This site poses a problem of mixed chemistry. Nonpolar side chains sit beside positively charged ones and exposed backbone groups, spread over loop, strand and helix. A binder has to fit this uneven surface while compensating any polar group it takes out of water. The target is GEO02512p1, from the melanogaster group of fruit flies, and the binder is a nanobody (VHH).

Target sequence: MANQSKTIWLLSSNLPKLRCHVRTDQPLAALLRQKYAQAFGVATESLILAFDGEKIQEEDTFDSLAMEDNDIVDVVEEC

Starting nanobody: EVQLVESGGGLVQAGGSLRLSCAASGFTFGWYDDYWYRQAPGKQRVVVASIYSGGSTHYSNSVKGRFTISRDNAKNTVYLQMNSLKPEDTAVYYCARMVDEDDDTIFHWGQGTQVTVSS

Co-folded model of the target and the binder:
Amino acid sequence: MANQSKTIWLLSSNLPKLRCHVRTDQPLAALLRQKYAQAFGVATESLILAFDGEKIQEEDTFDSLAMEDNDIVDVVEEC
Amino acid sequence: EVQLVESGGGLVQAGGSLRLSCAASGFTFGWYDDYWYRQAPGKQRVVVASIYSGGSTHYSNSVKGRFTISRDNAKNTVYLQMNSLKPEDTAVYYCARMVDEDDDTIFHWGQGTQVTVSS
């Protein structure tokens, strides 16, 4: 069966939200950091991603986090 | 080939207004997330406004209430109405269109248009 592409949104306190299409069974953390860094010119290693207040681990996927289409991932830039 | 072309920049007095246009061509039919960025001399390029495929918008705090992003899908053109301009708004303004399919996020950029606000 084919994996669906789902929409999630990356949101920080001071930048516009970024729409991302992701596959439901792929690890998110590295992918989303790269997409966000490319969009806004920030360093990938400085980004912390959270879903429902919990840090996203490197192996977490859309499915493992029980996400739904159009869910929001919070982005925090670490100084 | 895909292309974004900005126009409408120029010299304007503080308190004045300008409308920037970004004509998009070469993209396949679809709905896109579009952005306006600006880069002041000696500074990093920063986003000032965005418009998403569903029509919702977002603005940086420095321009909220003064700038309005809009889009005419029939003309494949994105606009930035800039009112109450300040010298701090002086920058090269770029439009960008984000195409996000599966594992790729690709931003396409225009070449920029200069806006200079004199006191």
């Amino acid at each position: 069966m084919a994996n669906q592409s789902k929409t999630i949104w990356l949101l920080s306190s001071n930048l516009p939200k970024l729409r991302c299409h992701v596959r439901t069974d792929q690890p998110l953390a590295a992918l989303l950091r790269q997409k966000y860094a490319q969009a806004f010119g920030v360093a990938t290693e400085s980004l912390i991603l959270a879903f429902d207040g919990e840090k996203i681990q490197e192996e977490d996927t859309f499915d493992s986090l029980a996400m739904e289409d159009n869910d929001i991932v919070d982005v925090v830039e670490e100084c | 080939e895909v292309q974004l072309v900005e126009s409408g920049g120029g010299l304007v007095q503080a308190g004045g207004s300008l409308r920037l246009s970004c004509a998009a061509s070469g993209f396949t039919f679809g709905w896109y997330d579009d952005y306006w960025y600006r880069q002041a001399p000696g500074k990093q390029r920063v986003v000032v406004a965005s418009i998403y495929s569903g029509g919702s918008t977002h603005y940086s705090n420095s321009v909220k209430g003064r700038f309005t992003i809009s889009r005419d899908n029939a003309k494949n053109t994105v606009y930035l109405q800039m009112n109450s301009l300040k010298p701090e708004d002086t920058a090269v303004y770029y439009c960008a269109r984000m195409v996000d399919e599966d594992d790729d996020t690709i931003f396409h950029w225009g070449q920029g248009t200069q806006v200079t606000v004199s006191s």

All structures and binding changes here are computed predictions, not experimental observations. Numbering is sequential along each chain and follows no antibody scheme. Each design is made from, and compared with, the best one so far, called the parent.

In the starting model, the binder's CDR2 lies against target W9, P16 and K17, while CDR1 meets target R19. CDR3 reaches target C20, H21 and the helix bearing K35, and binder framework residues Y37 and V47 touch that helix at A39 and F40.

## Design 1: Y52→D + H58→I

With Y52→D + H58→I on the binder, predicted affinity decreases relative to the parent. Both positions lie in CDR2. In the parent, Y52 rests against target W9 and K17 and hydrogen-bonds to the K17 backbone, while binder H58 touches target P16. The variant has no reliable modelled pose, and this pair alone cannot show which replacement is responsible.

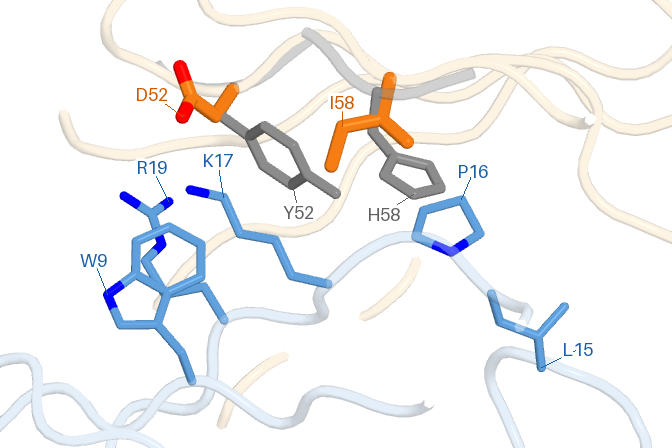
Y52→D + H58→I near target W9, P16 and K17, with old side chains in gray, new ones in orange and target residues in blue. Each close-up shows one of several predicted models, with close polar atoms joined by dashes; the text follows the consensus of the predictions, so the two can differ.

## Design 2: Y52→S

After Y52→S, the binder is expected to lose affinity relative to the parent. Serine keeps a hydroxyl but gives up the ring that covers target W9 and K17. The new contacts are uncertain, but a reasonable inference is that this position needs nonpolar bulk.

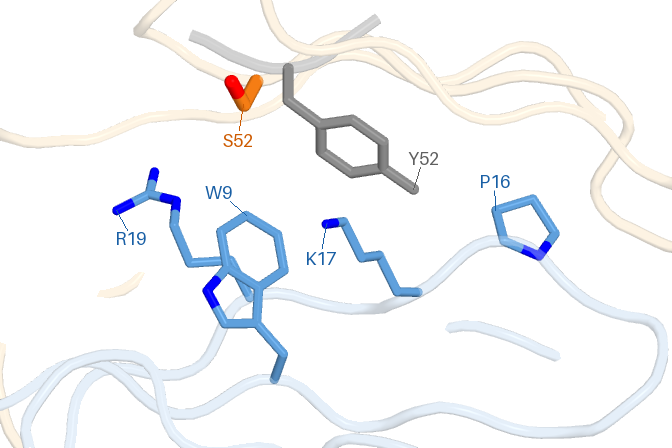
Binder Y52→S with target W9, P16, K17 and R19.

## Design 3: D33→Y

The D33→Y variant, set against the parent, is predicted to be a weaker binder. In CDR1, D33 lies against target R19 and forms a salt bridge with it. Tyrosine is larger and neutral, so lost charge pairing or crowding could be the cause. The complex is modelled too uncertainly to tell.

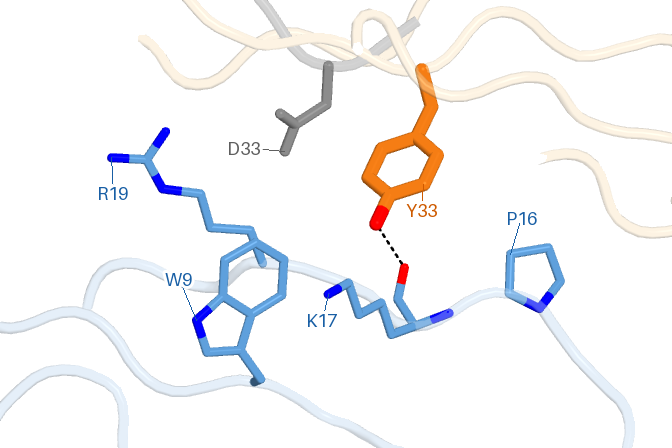
Binder D33→Y with target R19 and nearby W9, P16 and K17.

## Design 4: H58→I

H58→I on its own is a predicted loser for binding the target. It exchanges the flat ring that meets target P16 for a branched aliphatic chain, and no dependable pose emerges. Proline often stacks well on aromatic faces, which suggests that shape matters more here than hydrophobicity alone.

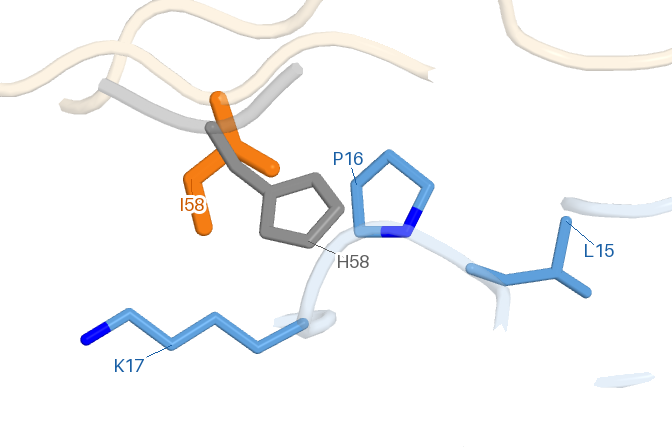
Binder H58→I beside target L15, P16 and K17.

## Design 5: D100→G

In the D100→G variant, modelled recognition of the target is poorer than in the parent. This CDR3 aspartate touches target C20 and H21, hydrogen-bonds to the H21 backbone and pairs with target K35. Glycine has no side chain to offer and may also loosen the loop, although the variant cannot be placed well enough to check either explanation.

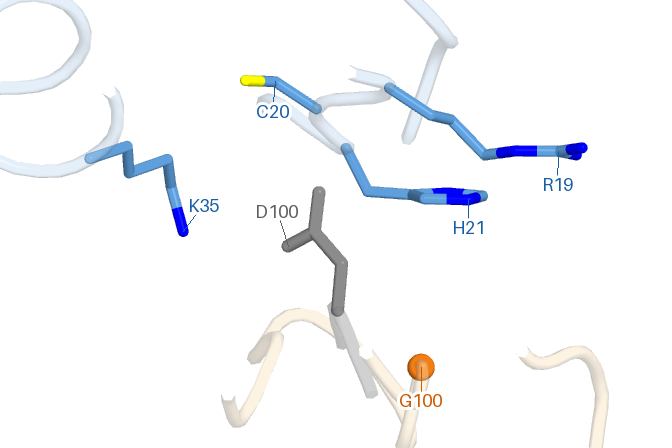
Binder D100→G with target R19, C20, H21 and K35.

## Design 6: D33→A + Y52→D

With D33→A + Y52→D, computed affinity falls below that of the parent. The binder gives up both the carboxylate that pairs with target R19 and the ring against target W9 and K17. No trustworthy pose results, and the two effects cannot be separated. The starting nanobody remains the parent.

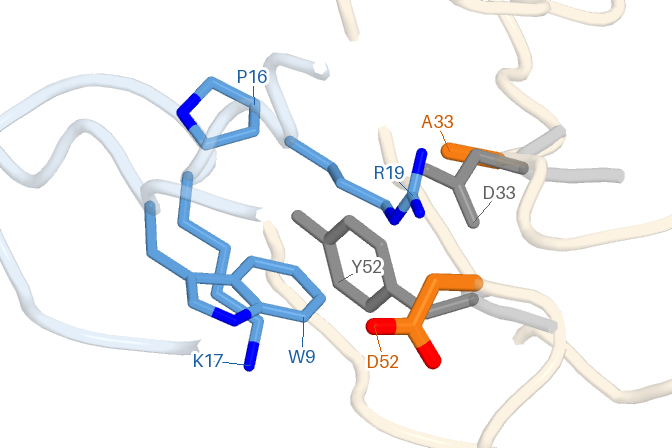
Binder D33→A + Y52→D with target W9, P16, K17 and R19.

## Design 7: H58→Y

After H58→Y, the binder shows a large predicted gain in affinity over the parent. Histidine touches only target P16, whereas tyrosine covers both L15 and P16 and hydrogen-bonds to the backbone of target N14. The larger aromatic side chain appears to fit more of this loop.

Contacts also shift elsewhere. Binder W31 now meets target R19, and binder D103 meets target S5. Binder D100 moves its hydrogen bond from the backbone of target H21 to the side chain, while target K35 loses its salt bridge with binder D100 and a hydrogen bond from binder T105. This design becomes the parent.

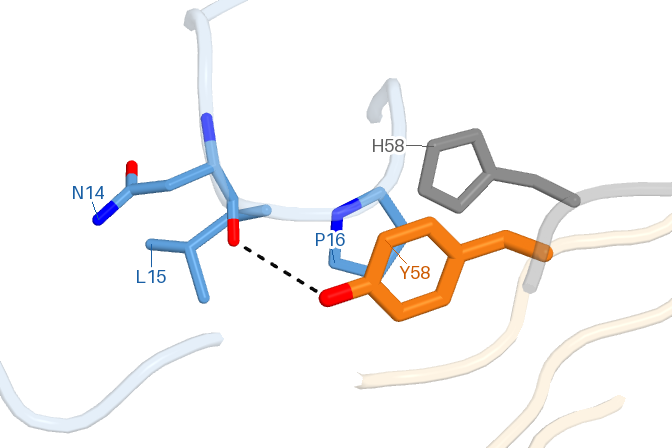
Binder H58→Y beside target N14, L15 and P16.

## Design 8: T105→W

Set against the parent, the T105→W variant is modelled as a far weaker binder. In CDR3, T105 lies along target R19, C20 and H21, hydrogen-bonds to the R19 backbone and uses its own backbone to bond with target K35. Tryptophan keeps that packing and reaches target T7, but trades those hydrogen bonds for ones to T7 and H21.

Among other shifts, binder W31 and M98 leave target R19 as binder D33 settles against it. The small threonine probably suits the target's strand backbone in a way that a bulky indole cannot, despite its new contacts.

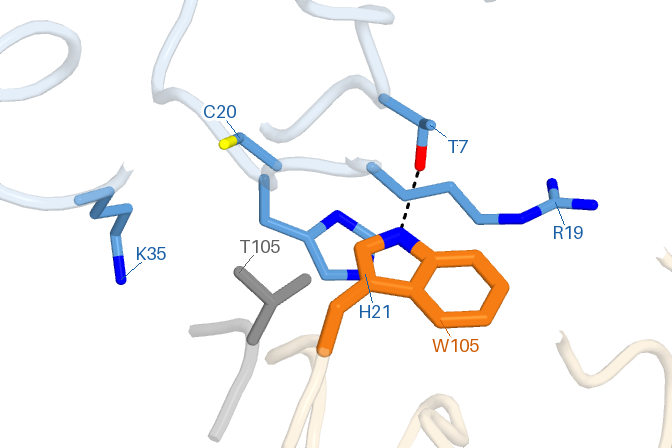
Binder T105→W with target T7, R19, C20, H21 and K35.

## Design 9: Y58→W

Y58→W is a predicted winner for binding the target. Tryptophan stays against target L15 and P16 but lacks the hydrogen bond to the N14 backbone, and binder T105 loses its packing against target R19. The contacts alone do not explain the gain, though the broader ring may cover the leucine and proline more effectively. W58 is carried forward.

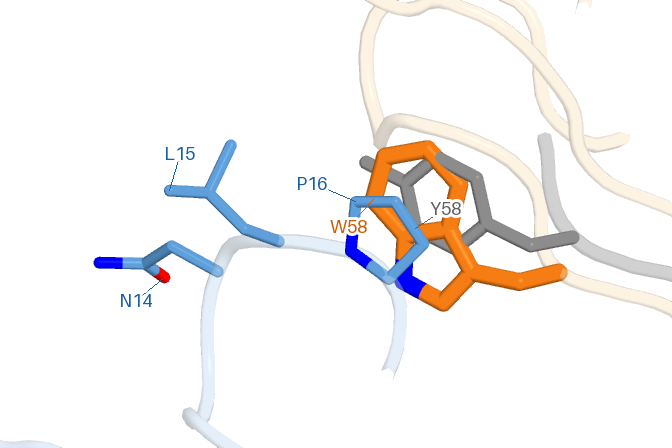
Binder Y58→W beside target N14, L15 and P16.

## Design 10: Y52→L

In the Y52→L variant, predicted recognition of the target is about equal to that of the parent. Leucine keeps the contact with target W9 but neither packs against nor hydrogen-bonds to target K17. Binder Y35 also loses its bond to the K17 backbone, while binder W31 gains contact with target H21. Given the earlier loss with serine, covering W9 looks like the main job of position 52. The parent keeps Y52.

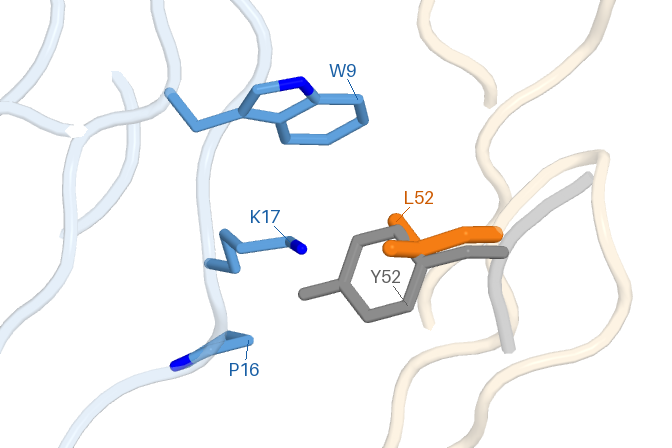
Binder Y52→L with target W9, P16 and K17.

## Design 11: F29→S + M98→L

With F29→S + M98→L on the binder, computed affinity increases relative to the parent. Position 29, in CDR1, has no persistent contact with the target before or after. In CDR3, M98 touches target L18 and R19, whereas leucine touches only R19. Binder S53 also loses its hydrogen bond to that arginine.

These changes do not account for the improvement, and neither replacement can be credited alone. Both pass into the new parent.

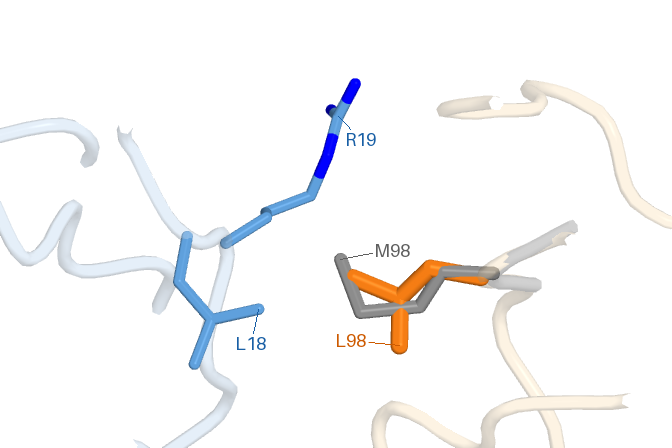
Binder M98→L beside target L18 and R19.

## Design 12: W58→Y + L98→E

After W58→Y + L98→E, the binder is predicted to lose affinity relative to the parent. Tyrosine restores the hydrogen bond to the target N14 backbone and still covers L15 and P16. Glutamate lies against target R19 as leucine does, but forms no salt bridge despite its complementary charge. Design 9 suggests that the return to tyrosine explains at least some of the loss, leaving the effect of E98 unresolved.

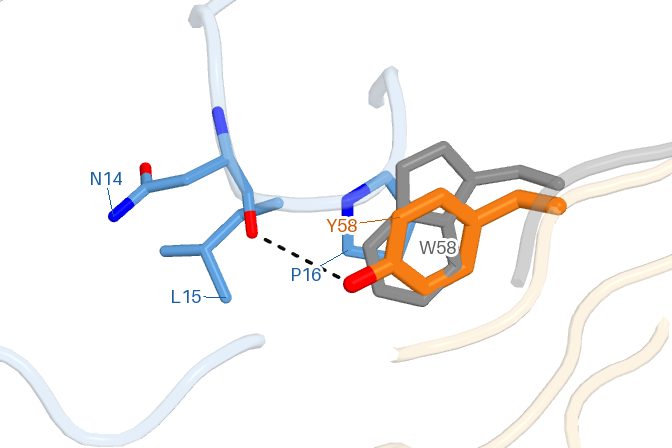
Binder W58→Y beside target N14, L15 and P16.

## Design 13: S50→L + D100→H

The S50→L + D100→H variant is expected to bind more weakly than the parent. In CDR2, S50 only grazes target P16, and leucine makes fuller contact. However, binder Y35 and V47 both lose that proline, and Y35 loses its bond to the target K17 backbone. Histidine at 100 keeps the contact with target H21, and binder D103 gains a salt bridge with target R23.

Leucine may be displacing its neighbours around P16, but removing the charge at 100 could also contribute.

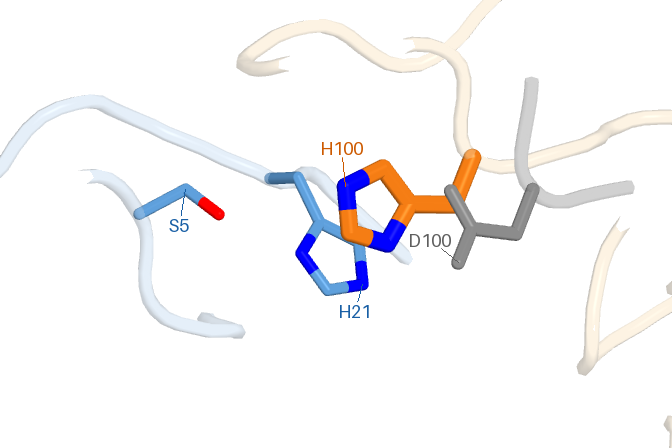
Binder D100→H with target S5 and H21.

## Design 14: W58→A + D104→T

W58→A + D104→T is a predicted loser for binding, by a wide margin. Alanine still touches target P16 but no longer reaches L15. In CDR3, D104 forms a salt bridge with target K35, which threonine merely brushes. Binder T105 also loses target C20 and its bond to the R19 backbone, and new contacts from binder D33, S50 and S53 do not compensate. Losing the ring and losing the charge pair are both plausible costs, in unknown proportions.

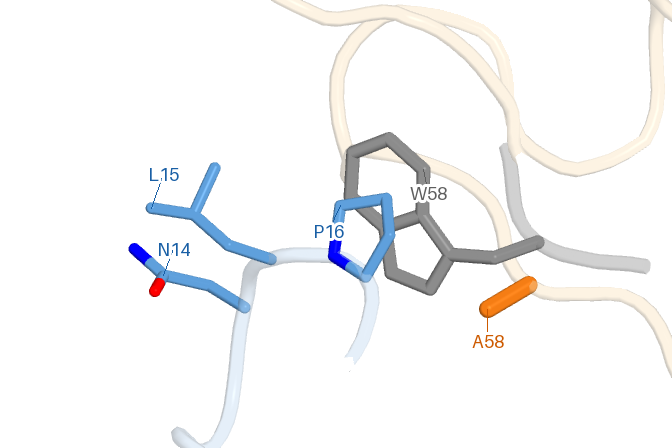
Binder W58→A beside target N14, L15 and P16.

## Design 15: Y35→F

In the Y35→F variant, modelled recognition of the target is on a par with the parent. This CDR1 ring stays against target P16, but without its hydroxyl it cannot hydrogen-bond to the target K17 backbone. That bond seems to add little, perhaps because it only replaces bonds to water. The parent retains Y35.

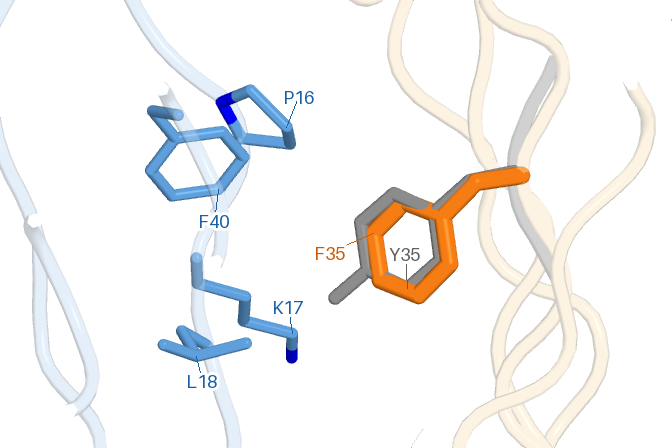
Binder Y35→F with target P16, K17, L18 and F40.

## Design 16: W31→D + Y52→I

With W31→D + Y52→I, predicted affinity drops relative to the parent. In CDR1, W31 rests against target R19, whereas aspartate hardly reaches it and makes no salt bridge. Isoleucine at 52 keeps target W9 and loses K17, and binder S50 gains contact with target P16.

Leucine at 52 has the same contacts and is tolerated, which casts suspicion on W31→D. Isoleucine branches differently, however, so the cause is not isolated.

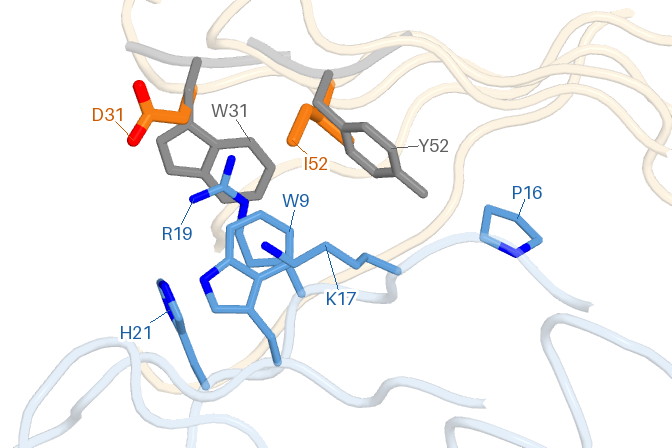
Binder W31→D + Y52→I with target W9, K17, R19 and H21.

## Design 17: S56→R + D100→E

After S56→R + D100→E, the binder is expected to show roughly the same affinity as the parent. In CDR2, S56 only skims target K17, and arginine finds no lasting partner. Glutamate at 100 preserves both the negative charge and the contact with target H21. A peripheral replacement paired with a conservative one plausibly changes little, and neither is kept.

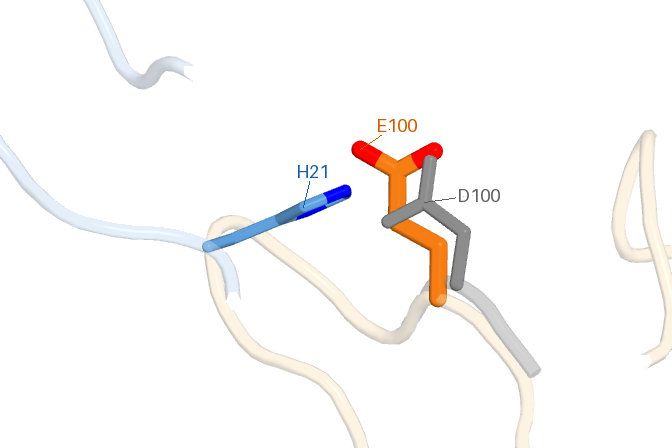
Binder D100→E beside target H21.

## The resulting nanobody

The best overall is design 11, which differs from the start by F29→S + H58→W + M98→L. It is predicted to bind far better than the starting nanobody, and its interface is modelled with confidence.

Final sequence: EVQLVESGGGLVQAGGSLRLSCAASGFTSGWYDDYWYRQAPGKQRVVVASIYSGGSTWYSNSVKGRFTISRDNAKNTVYLQMNSLKPEDTAVYYCARLVDEDDDTIFHWGQGTQVTVSS

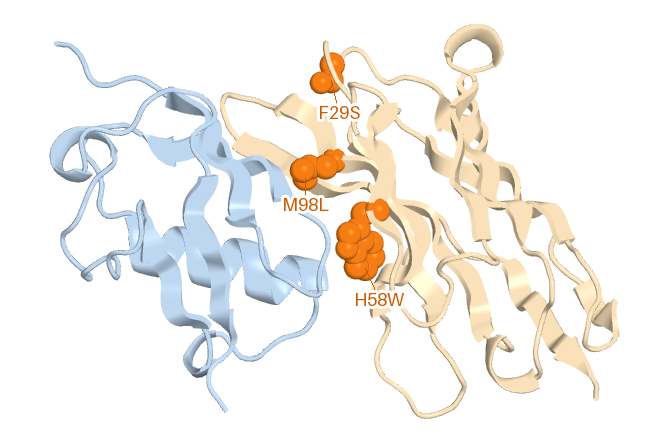
The final complex, with the target in pale blue, the binder in pale orange and side chains that differ from the start as orange spheres.

## What this target wants

The predictions most clearly favor a broad aromatic side chain at binder position 58, covering target L15 and P16. Tryptophan leads, followed by tyrosine, histidine and then isoleucine. Position 52 needs nonpolar bulk against target W9, which tyrosine or leucine supplies, and either tyrosine or phenylalanine serves at binder position 35. Hydrogen bonds to the target N14 and K17 backbone appear dispensable.

Along the target strand from R19 to H21, the models favor binder D33 for pairing with R19, a small threonine at 105 for bonding to the backbone, and an acidic residue at 100. Binder W31 and L98 against target R19, binder D104 opposite target K35, and the noncontacting S29 are worth retaining, although their evidence comes only from paired replacements.

The predictions argue against small polar residues at 52, tyrosine at 33, glycine at 100 and tryptophan at 105, and more tentatively against added bulk at 50. They also give no support to adding acids simply because target R19 is nearby, since neither D31 nor E98 on the binder forms a salt bridge with it.